Biochemist: The target is a polyketide cyclase: MVKSAESVVIARTAAEVFQYVADLRNEPNWHVDIARVPPETDPLPVVGKTYALKFKPFMGKTDGTFTALQVEPGARVEYRADFAGLQPWITYTVEPAGEGARFTRRVEMRPSGLKILMTPMMAFLVPRRNKAFVQNLKRTLES

The starting design is a 73-residue minibinder: DAERRLEETIEFLEAQYEEFQEFKREFERERRRSGGEEYRRYSRLIREADASADIIRRILSELRRRRRRRRRR

In silico complex, binder last:
Amino acid sequence: MVKSAESVVIARTAAEVFQYVADLRNEPNWHVDIARVPPETDPLPVVGKTYALKFKPFMGKTDGTFTALQVEPGARVEYRADFAGLQPWITYTVEPAGEGARFTRRVEMRPSGLKILMTPMMAFLVPRRNKAFVQNLKRTLES
Amino acid sequence: DAERRLEETIEFLEAQYEEFQEFKREFERERRRSGGEEYRRYSRLIREADASADIIRRILSELRRRRRRRRRR
């Protein structure tokens, strides 16, 4: 099991932060491992709908999907991802924090088969990358 | 079909092997910038990546041998 939850406080309202992160077309701006999302992608995910994403190559794969499992407008989006034989559970949450907002990105995945060999590297890298993603988001939205 | 699945498995493992090499190179680069406990953590991760890559290499050797036998038949 590989998991991480990383938070950042952003000097924007919860509504502004949520609107930005819920729009998957913005993902490449702050999530360095996502290269492209089609411009016709819904700006707010629809529960049950599967969205295509292009990732930077990993294990020879570039195509992946996010399926929206839960959407609480202004507050929360939950996805099941599918990429390179991994199916991470991903949760974005946004809550008010003083004059700004706290954004939290949770990710959980269980490597299986021979991918289990990657577990020590992933257990080290995933939290570090997740922390970088949320810091990139703060920088992007505050600039 | 069976030959296609064998080839796809070989390609998958080759990609996984290369990913371990990329992990190792990244960890070596970061280790040169580190000290103390961080240096030791990277050193451990490098050893684990090498051990994992070796496991993959041995499996690939066996699968490539099976591919050669099937192509001769």
């Amino acid at each position: 099991m590989v998991k991480s939850a990383e938070s950042v406080v952003i000097a924007r309202t919860a509504a502004e932060v949520f609107q930005y992160v819920a729009d998957l077309r913005n993902e490449p701006n702050w999530h360095v491992d996502i290269a492209r999302v089609p411009p016709e992608t819904d700006p707010l995910p629809v529960v049950g709908k599967t969205y295509a994403l292009k990732f930077k190559p990993f294990m020879g794969k570039t195509d992946g999907t996010f399926t929206a499992l839960q959407v609480e407008p202004g507050a929360r989006v939950e996805y099941r991802a599918d990429f390179a034989g991994l199916q991470p559970w991903i949760t974005y949450t946004v809550e008010p924090a003083g004059e700004g907002a706290r954004f939290t990105r949770r990710v959980e995945m269980r490597p299986s088969g021979l991918k289990i060999l990657m577990t020590p590297m992933m257990a080290f890298l995933v939290p570090r990358r997740n922390k970088a993603f949320v810091q990139n988001l703060k920088r992007t939205l505050e600039s | 079909d069976a030959e296609r699945r064998l080839e796809e498995t070989i390609e998958f493992l080759e990609a996984q092997y290369e990913e371990f090499q990329e992990f190792k190179r990244e960890f070596e680069r970061e280790r040169r910038r580190s000290g103390g406990e961080e240096y030791r953590r990277y050193s451990r991760l490098i050893r684990e990546a090498d051990a994992s890559a070796d496991i993959i290499r041995r499996i690939l050797s066996e699968l490539r041998r099976r591919r050669r036998r099937r192509r001769r038949r």

Where do they meet?

Structural biologist: Two binder helices cover a largely hydrophobic site, formed by the target's loop residues Phe58 and Met59 and its helical stretch from Leu114 to Arg128. All structures and outcomes here are predictions, and real binding may differ.

Biochemist: Taking this binder as the parent sequence, what does tryptophan in place of Phe23 do?

Structural biologist: Predicted affinity falls sharply. Phe23, on the first helix, nestles against target Met118, Met121 and Leu125. The variant has no reliable placement, perhaps because the larger ring doesn't fit.

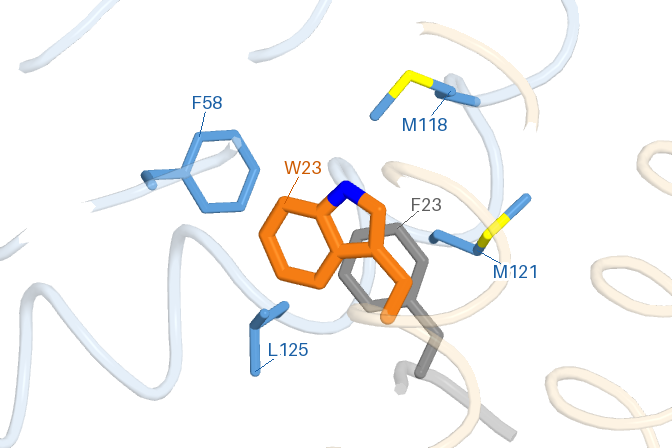
Tryptophan (orange) in place of Phe23 (gray), with target Phe58, Met118, Met121 and Leu125 (blue). The close-ups each come from a single predicted structure, whose polar contacts are dashed; the text goes by what most predictions agree on, which may be fewer bonds.

Biochemist: And tyrosine in place of Phe12, with isoleucine in place of Glu19?

Structural biologist: The predicted effect is negative. On the first helix, Phe12 touches target Met59 and Lys115, while Glu19 meets Phe58, Met59 and Met118 and hydrogen-bonds to the Met59 backbone. The variant's placement is uncertain, and neither edit can be blamed alone.

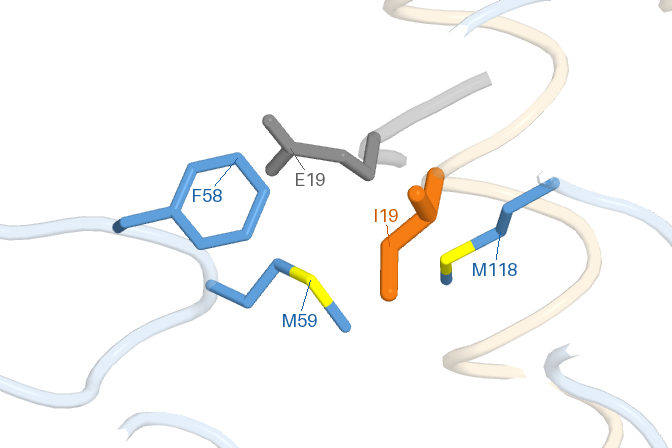
Isoleucine in place of Glu19, with target Phe58, Met59 and Met118.

Biochemist: Asparagine in place of Phe20?

Structural biologist: That is predicted to be strongly deleterious. This first-helix ring lies against target Leu117, Met118 and Met121. A small amide probably cannot cover that greasy surface, and no convincing complex emerges.

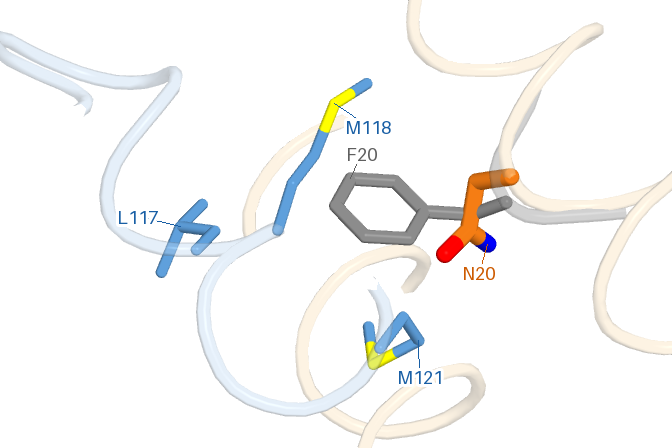
Asparagine in place of Phe20, overlaid on the parent pose, with target Leu117, Met118 and Met121.

Biochemist: On the second helix, leucine in place of both Arg41 and Ile56?

Structural biologist: Predicted affinity decreases greatly. Arg41 leans on target Phe124, and Ile56 on target Leu117. Without a dependable structure, the edits' effects cannot be separated.

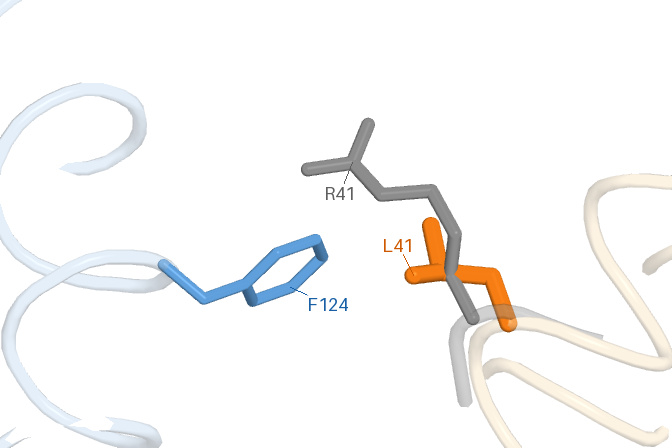
Leucine in place of Arg41, overlaid on the parent pose, with target Phe124.

Biochemist: Leucine in place of Ala49?

Structural biologist: It comes out far behind in the prediction. This second-helix alanine only grazes target Met121. The variant cannot be placed reliably, suggesting little room for a bigger side chain.

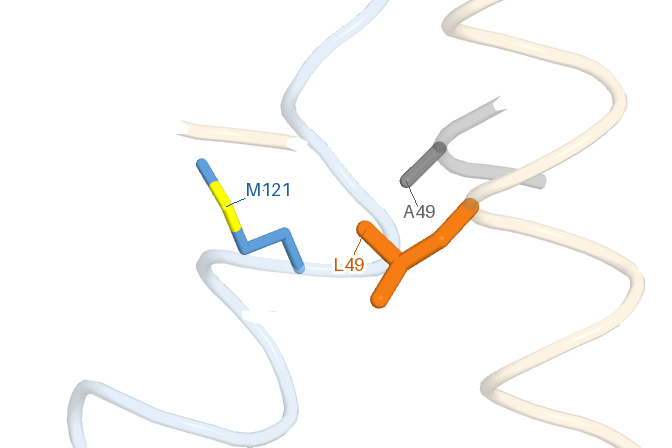
Leucine in place of Ala49, with target Met121.

Biochemist: Next door, glutamine in place of Glu48?

Structural biologist: Predicted affinity rises, and this becomes the parent sequence. Both residues touch target Pro120, so contacts don't explain the gain. A neutral amide may be easier to bury against proline than a charge.

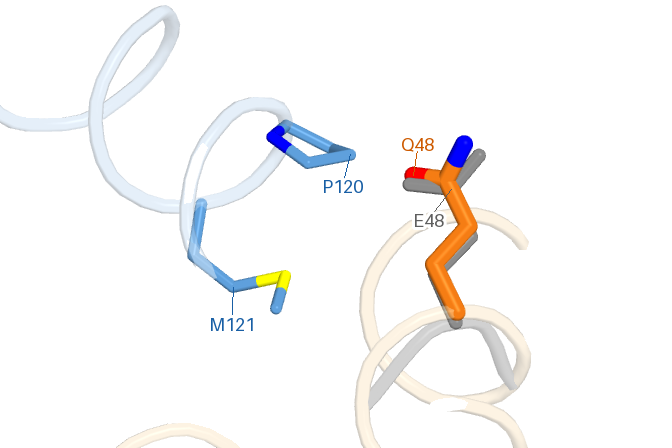
Glutamine in place of Glu48, with target Pro120 and Met121.

Biochemist: What about isoleucine in place of Gln48?

Structural biologist: The predicted effect is strongly negative. Glutamine rests on target Pro120, whereas isoleucine leaves the docking unresolved. Neutrality alone seems insufficient; shape or polarity may matter too.

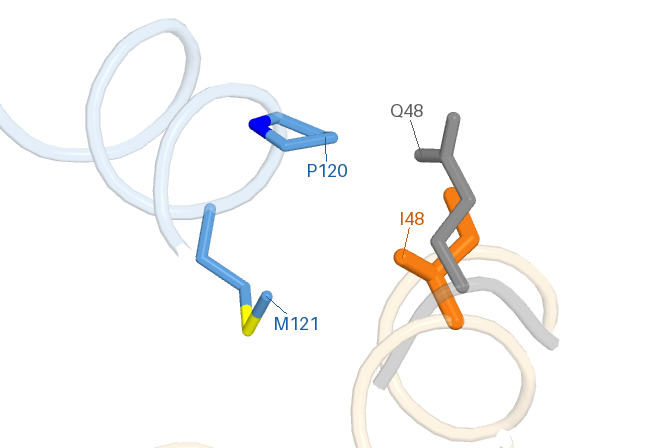
Isoleucine in place of Gln48, with target Pro120 and Met121.

Biochemist: Glutamine in place of Phe20?

Structural biologist: Predicted affinity falls steeply, with no trustworthy complex. Though longer than asparagine, glutamine apparently cannot replace the ring against target Leu117, Met118 and Met121 either.

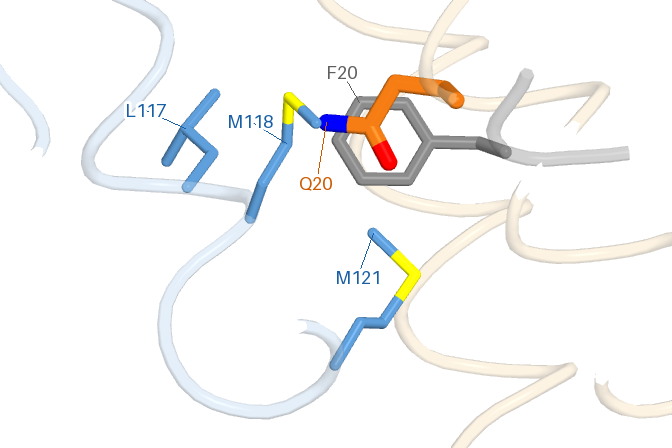
Glutamine in place of Phe20, with target Leu117, Met118 and Met121.

Biochemist: Valine in place of Phe23, with glutamate in place of Gln48?

Structural biologist: The pair is predicted to be highly deleterious, and its placement is unclear. It removes the ring from target Met118, Met121 and Leu125 and restores the less favored charge beside Pro120. Both edits may contribute.

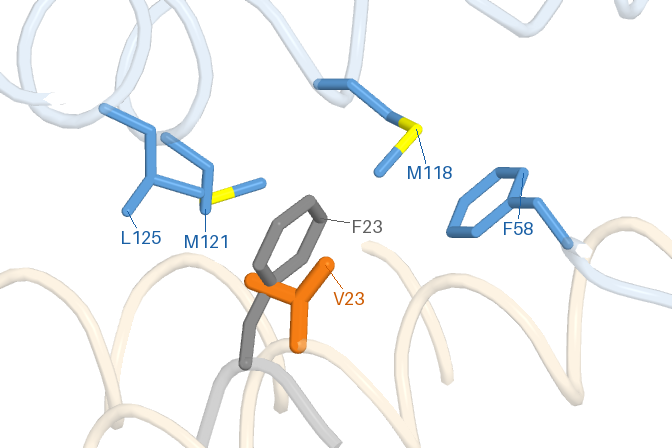
Valine in place of Phe23, with target Phe58, Met118, Met121 and Leu125.

Biochemist: Lysine in place of Glu19?

Structural biologist: Predicted affinity decreases sharply, leaving no settled arrangement. Glutamate can accept a hydrogen bond from the target's Met59 backbone. Lysine's side chain cannot, which may loosen the hold on that loop.

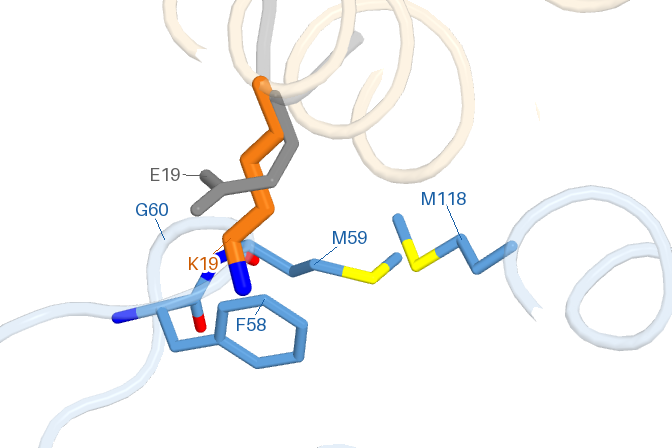
Lysine in place of Glu19, overlaid on the parent pose, with target Phe58, Met59, Gly60 and Met118.

Biochemist: Asparagine in place of Gln16, with leucine in place of Gln48?

Structural biologist: This variant comes out far behind in the prediction. On the first helix, Gln16 touches target Met59 and Met118 and hydrogen-bonds to the Leu114 backbone; asparagine merely touches Leu114. Binder Glu19 also loses its hydrogen bond. Leu48 keeps target Pro120 and adds Met121, but neither edit's share is isolated.

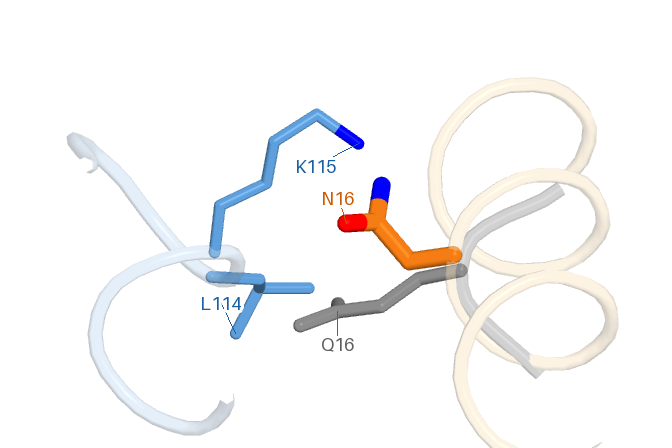
Asparagine in place of Gln16, with the parent overlaid on the new pose, beside target Leu114 and Lys115.

Biochemist: Aspartate in place of Thr9, with leucine in place of the binder's Ile59?

Structural biologist: Predicted affinity increases, and both edits join the parent sequence. Position 9, on the first helix, has no steady target contact either way. Leu59, on the second, keeps touching target Leu114, which binder Phe12 now reaches too. Packing there may improve, though neither edit earns sole credit.

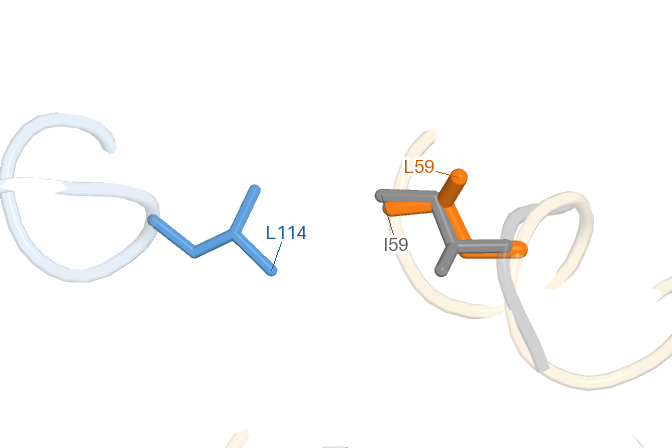
Leucine in place of binder Ile59, with target Leu114.

Biochemist: Leucine in place of Gln16?

Structural biologist: Predicted affinity rises greatly, giving a new parent sequence. Leucine retains target Met59 and Leu114 and adds Met118. Glutamine's hydrogen bond to the Leu114 backbone disappears, as does binder Ser52's to target Leu117. Filling this hydrophobic patch apparently outweighs those losses.

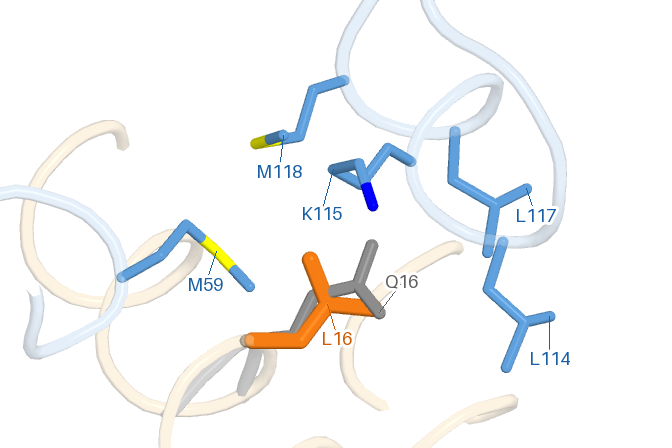
Leucine in place of Gln16, with target Met59, Leu114 and Met118.

Biochemist: In this background, tryptophan in place of Phe23?

Structural biologist: Again the predicted effect is strongly negative. Tryptophan keeps target Met121 and Leu125 but trades Met118 for Phe58. Binder Leu16, Phe20 and Gln48 lose target Leu114, Met118 and Pro120, respectively, suggesting that the bulk disturbs the wider fit.

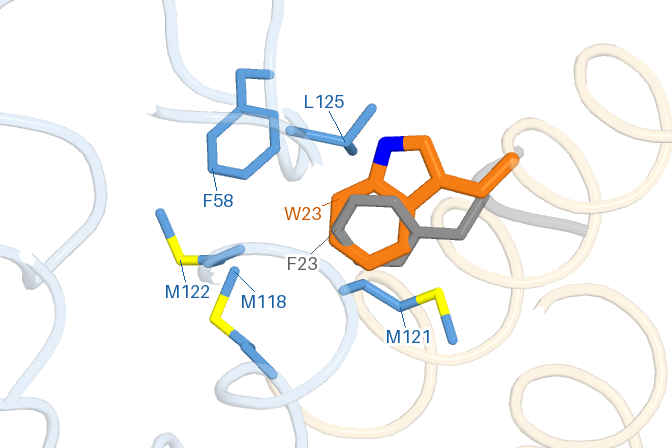
Tryptophan in place of Phe23, with target Phe58, Met118, Met121, Met122 and Leu125.

Biochemist: Valine in place of Ser52?

Structural biologist: Predicted affinity falls a long way. This second-helix serine sits against target Leu117; valine only brushes Leu117 and Pro120. The binder shifts, pulling Phe20 and Phe23 off target Met118. Branching probably crowds a tight spot.

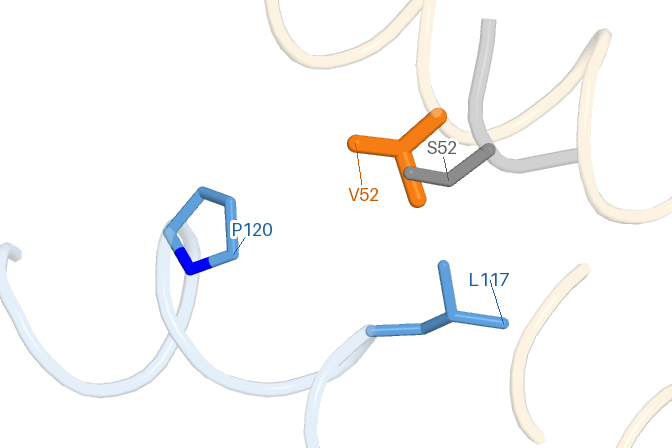
Valine in place of Ser52, with target Leu117 and Pro120.

Biochemist: Valine in place of Leu45?

Structural biologist: It is predicted to be deleterious. From the second helix, leucine spans target Pro120 and Phe124, while valine, presumably too short, reaches only Phe124. The binder shifts, and its Phe27 loses target Met121.

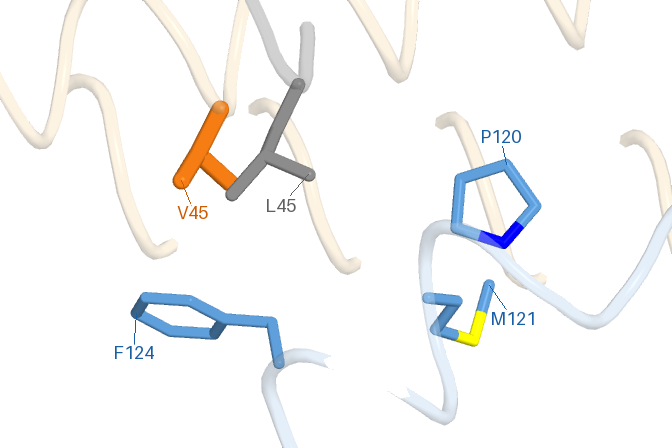
Valine in place of Leu45, with target Pro120, Met121 and Phe124.

Biochemist: Lysine in place of Ala49?

Structural biologist: Predicted affinity decreases steeply. Alanine skims target Met121, and lysine only skims that and Pro120. The binder moves, taking Phe20 off target Leu117 and Met118. As with leucine, size is the likely problem.

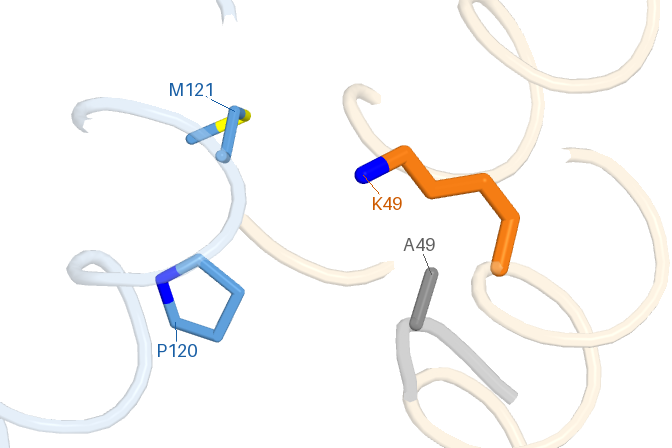
Lysine in place of Ala49, with target Pro120 and Met121.

Biochemist: Methionine in place of Leu16?

Structural biologist: That is predicted to be about neutral, so leucine stays. Methionine keeps target Met59, Leu114 and Met118 and adds Lys115, while binder Ser52 regains its hydrogen bond. Either hydrophobic side chain seems to fill the patch adequately.

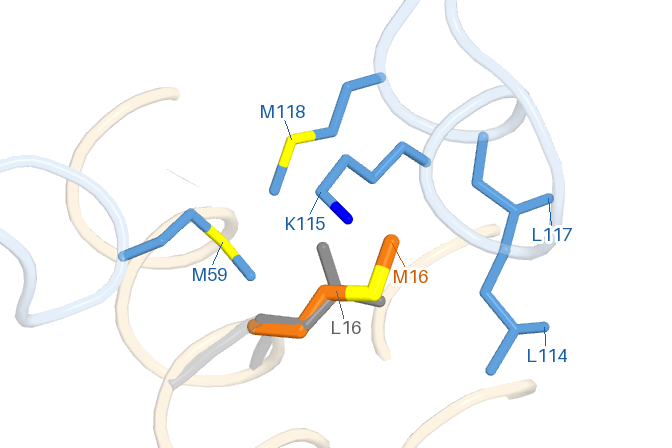
Methionine in place of Leu16, with target Met59, Leu114, Lys115 and Met118.

Biochemist: Tryptophan in place of Phe23, together with valine in place of Leu45?

Structural biologist: They come out far behind in the prediction. Tryptophan exchanges target Met118 for Phe58 and Met122, and valine exchanges Pro120 for Met121. Binder Phe20 loses target Leu117, and binder Arg41 loses Phe124. Shrinking one side chain apparently doesn't compensate for enlarging the other.

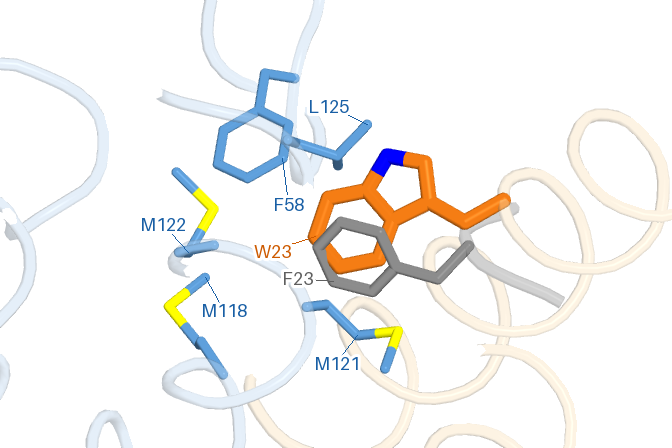
Tryptophan in place of Phe23, with target Phe58, Met118, Met121, Met122 and Leu125.

Biochemist: Which design is best overall?

Structural biologist: The one carrying Asp9, Leu16, Gln48 and Leu59, with a confidently modelled interface and predicted affinity far above the start: DAERRLEEDIEFLEALYEEFQEFKREFERERRRSGGEEYRRYSRLIRQADASADIIRRLLSELRRRRRRRRRR

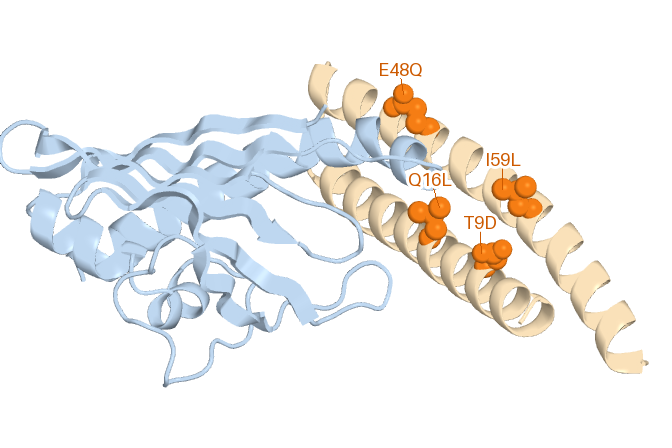
The final complex, with the target pale blue, the binder pale orange and the edited side chains as orange spheres.

Biochemist: So what does this target want from a binder?

Structural biologist: The predictions favor a closely fitted hydrophobic face. On the binder's first helix, that means phenylalanine at 20 and 23 over target Met118 and Met121, leucine or methionine at 16, and Glu19 hydrogen-bonding to the target loop. Binder Phe12 and Phe27 flank these, though their individual importance is untested.

On the second helix, they favor leucine at 45, glutamine at 48 and the small Ala49 and Ser52. Binder Arg41 and Tyr42 cover target Phe124, Ile55 and Ile56 cover target Leu117, and Leu59 meets target Leu114.

They argue against amides at binder position 20, tryptophan at 23, lysine at 19, valine at 45 or 52, isoleucine at 48 and bulk at 49. Extra hydrophobicity appears to help only where the shape fits.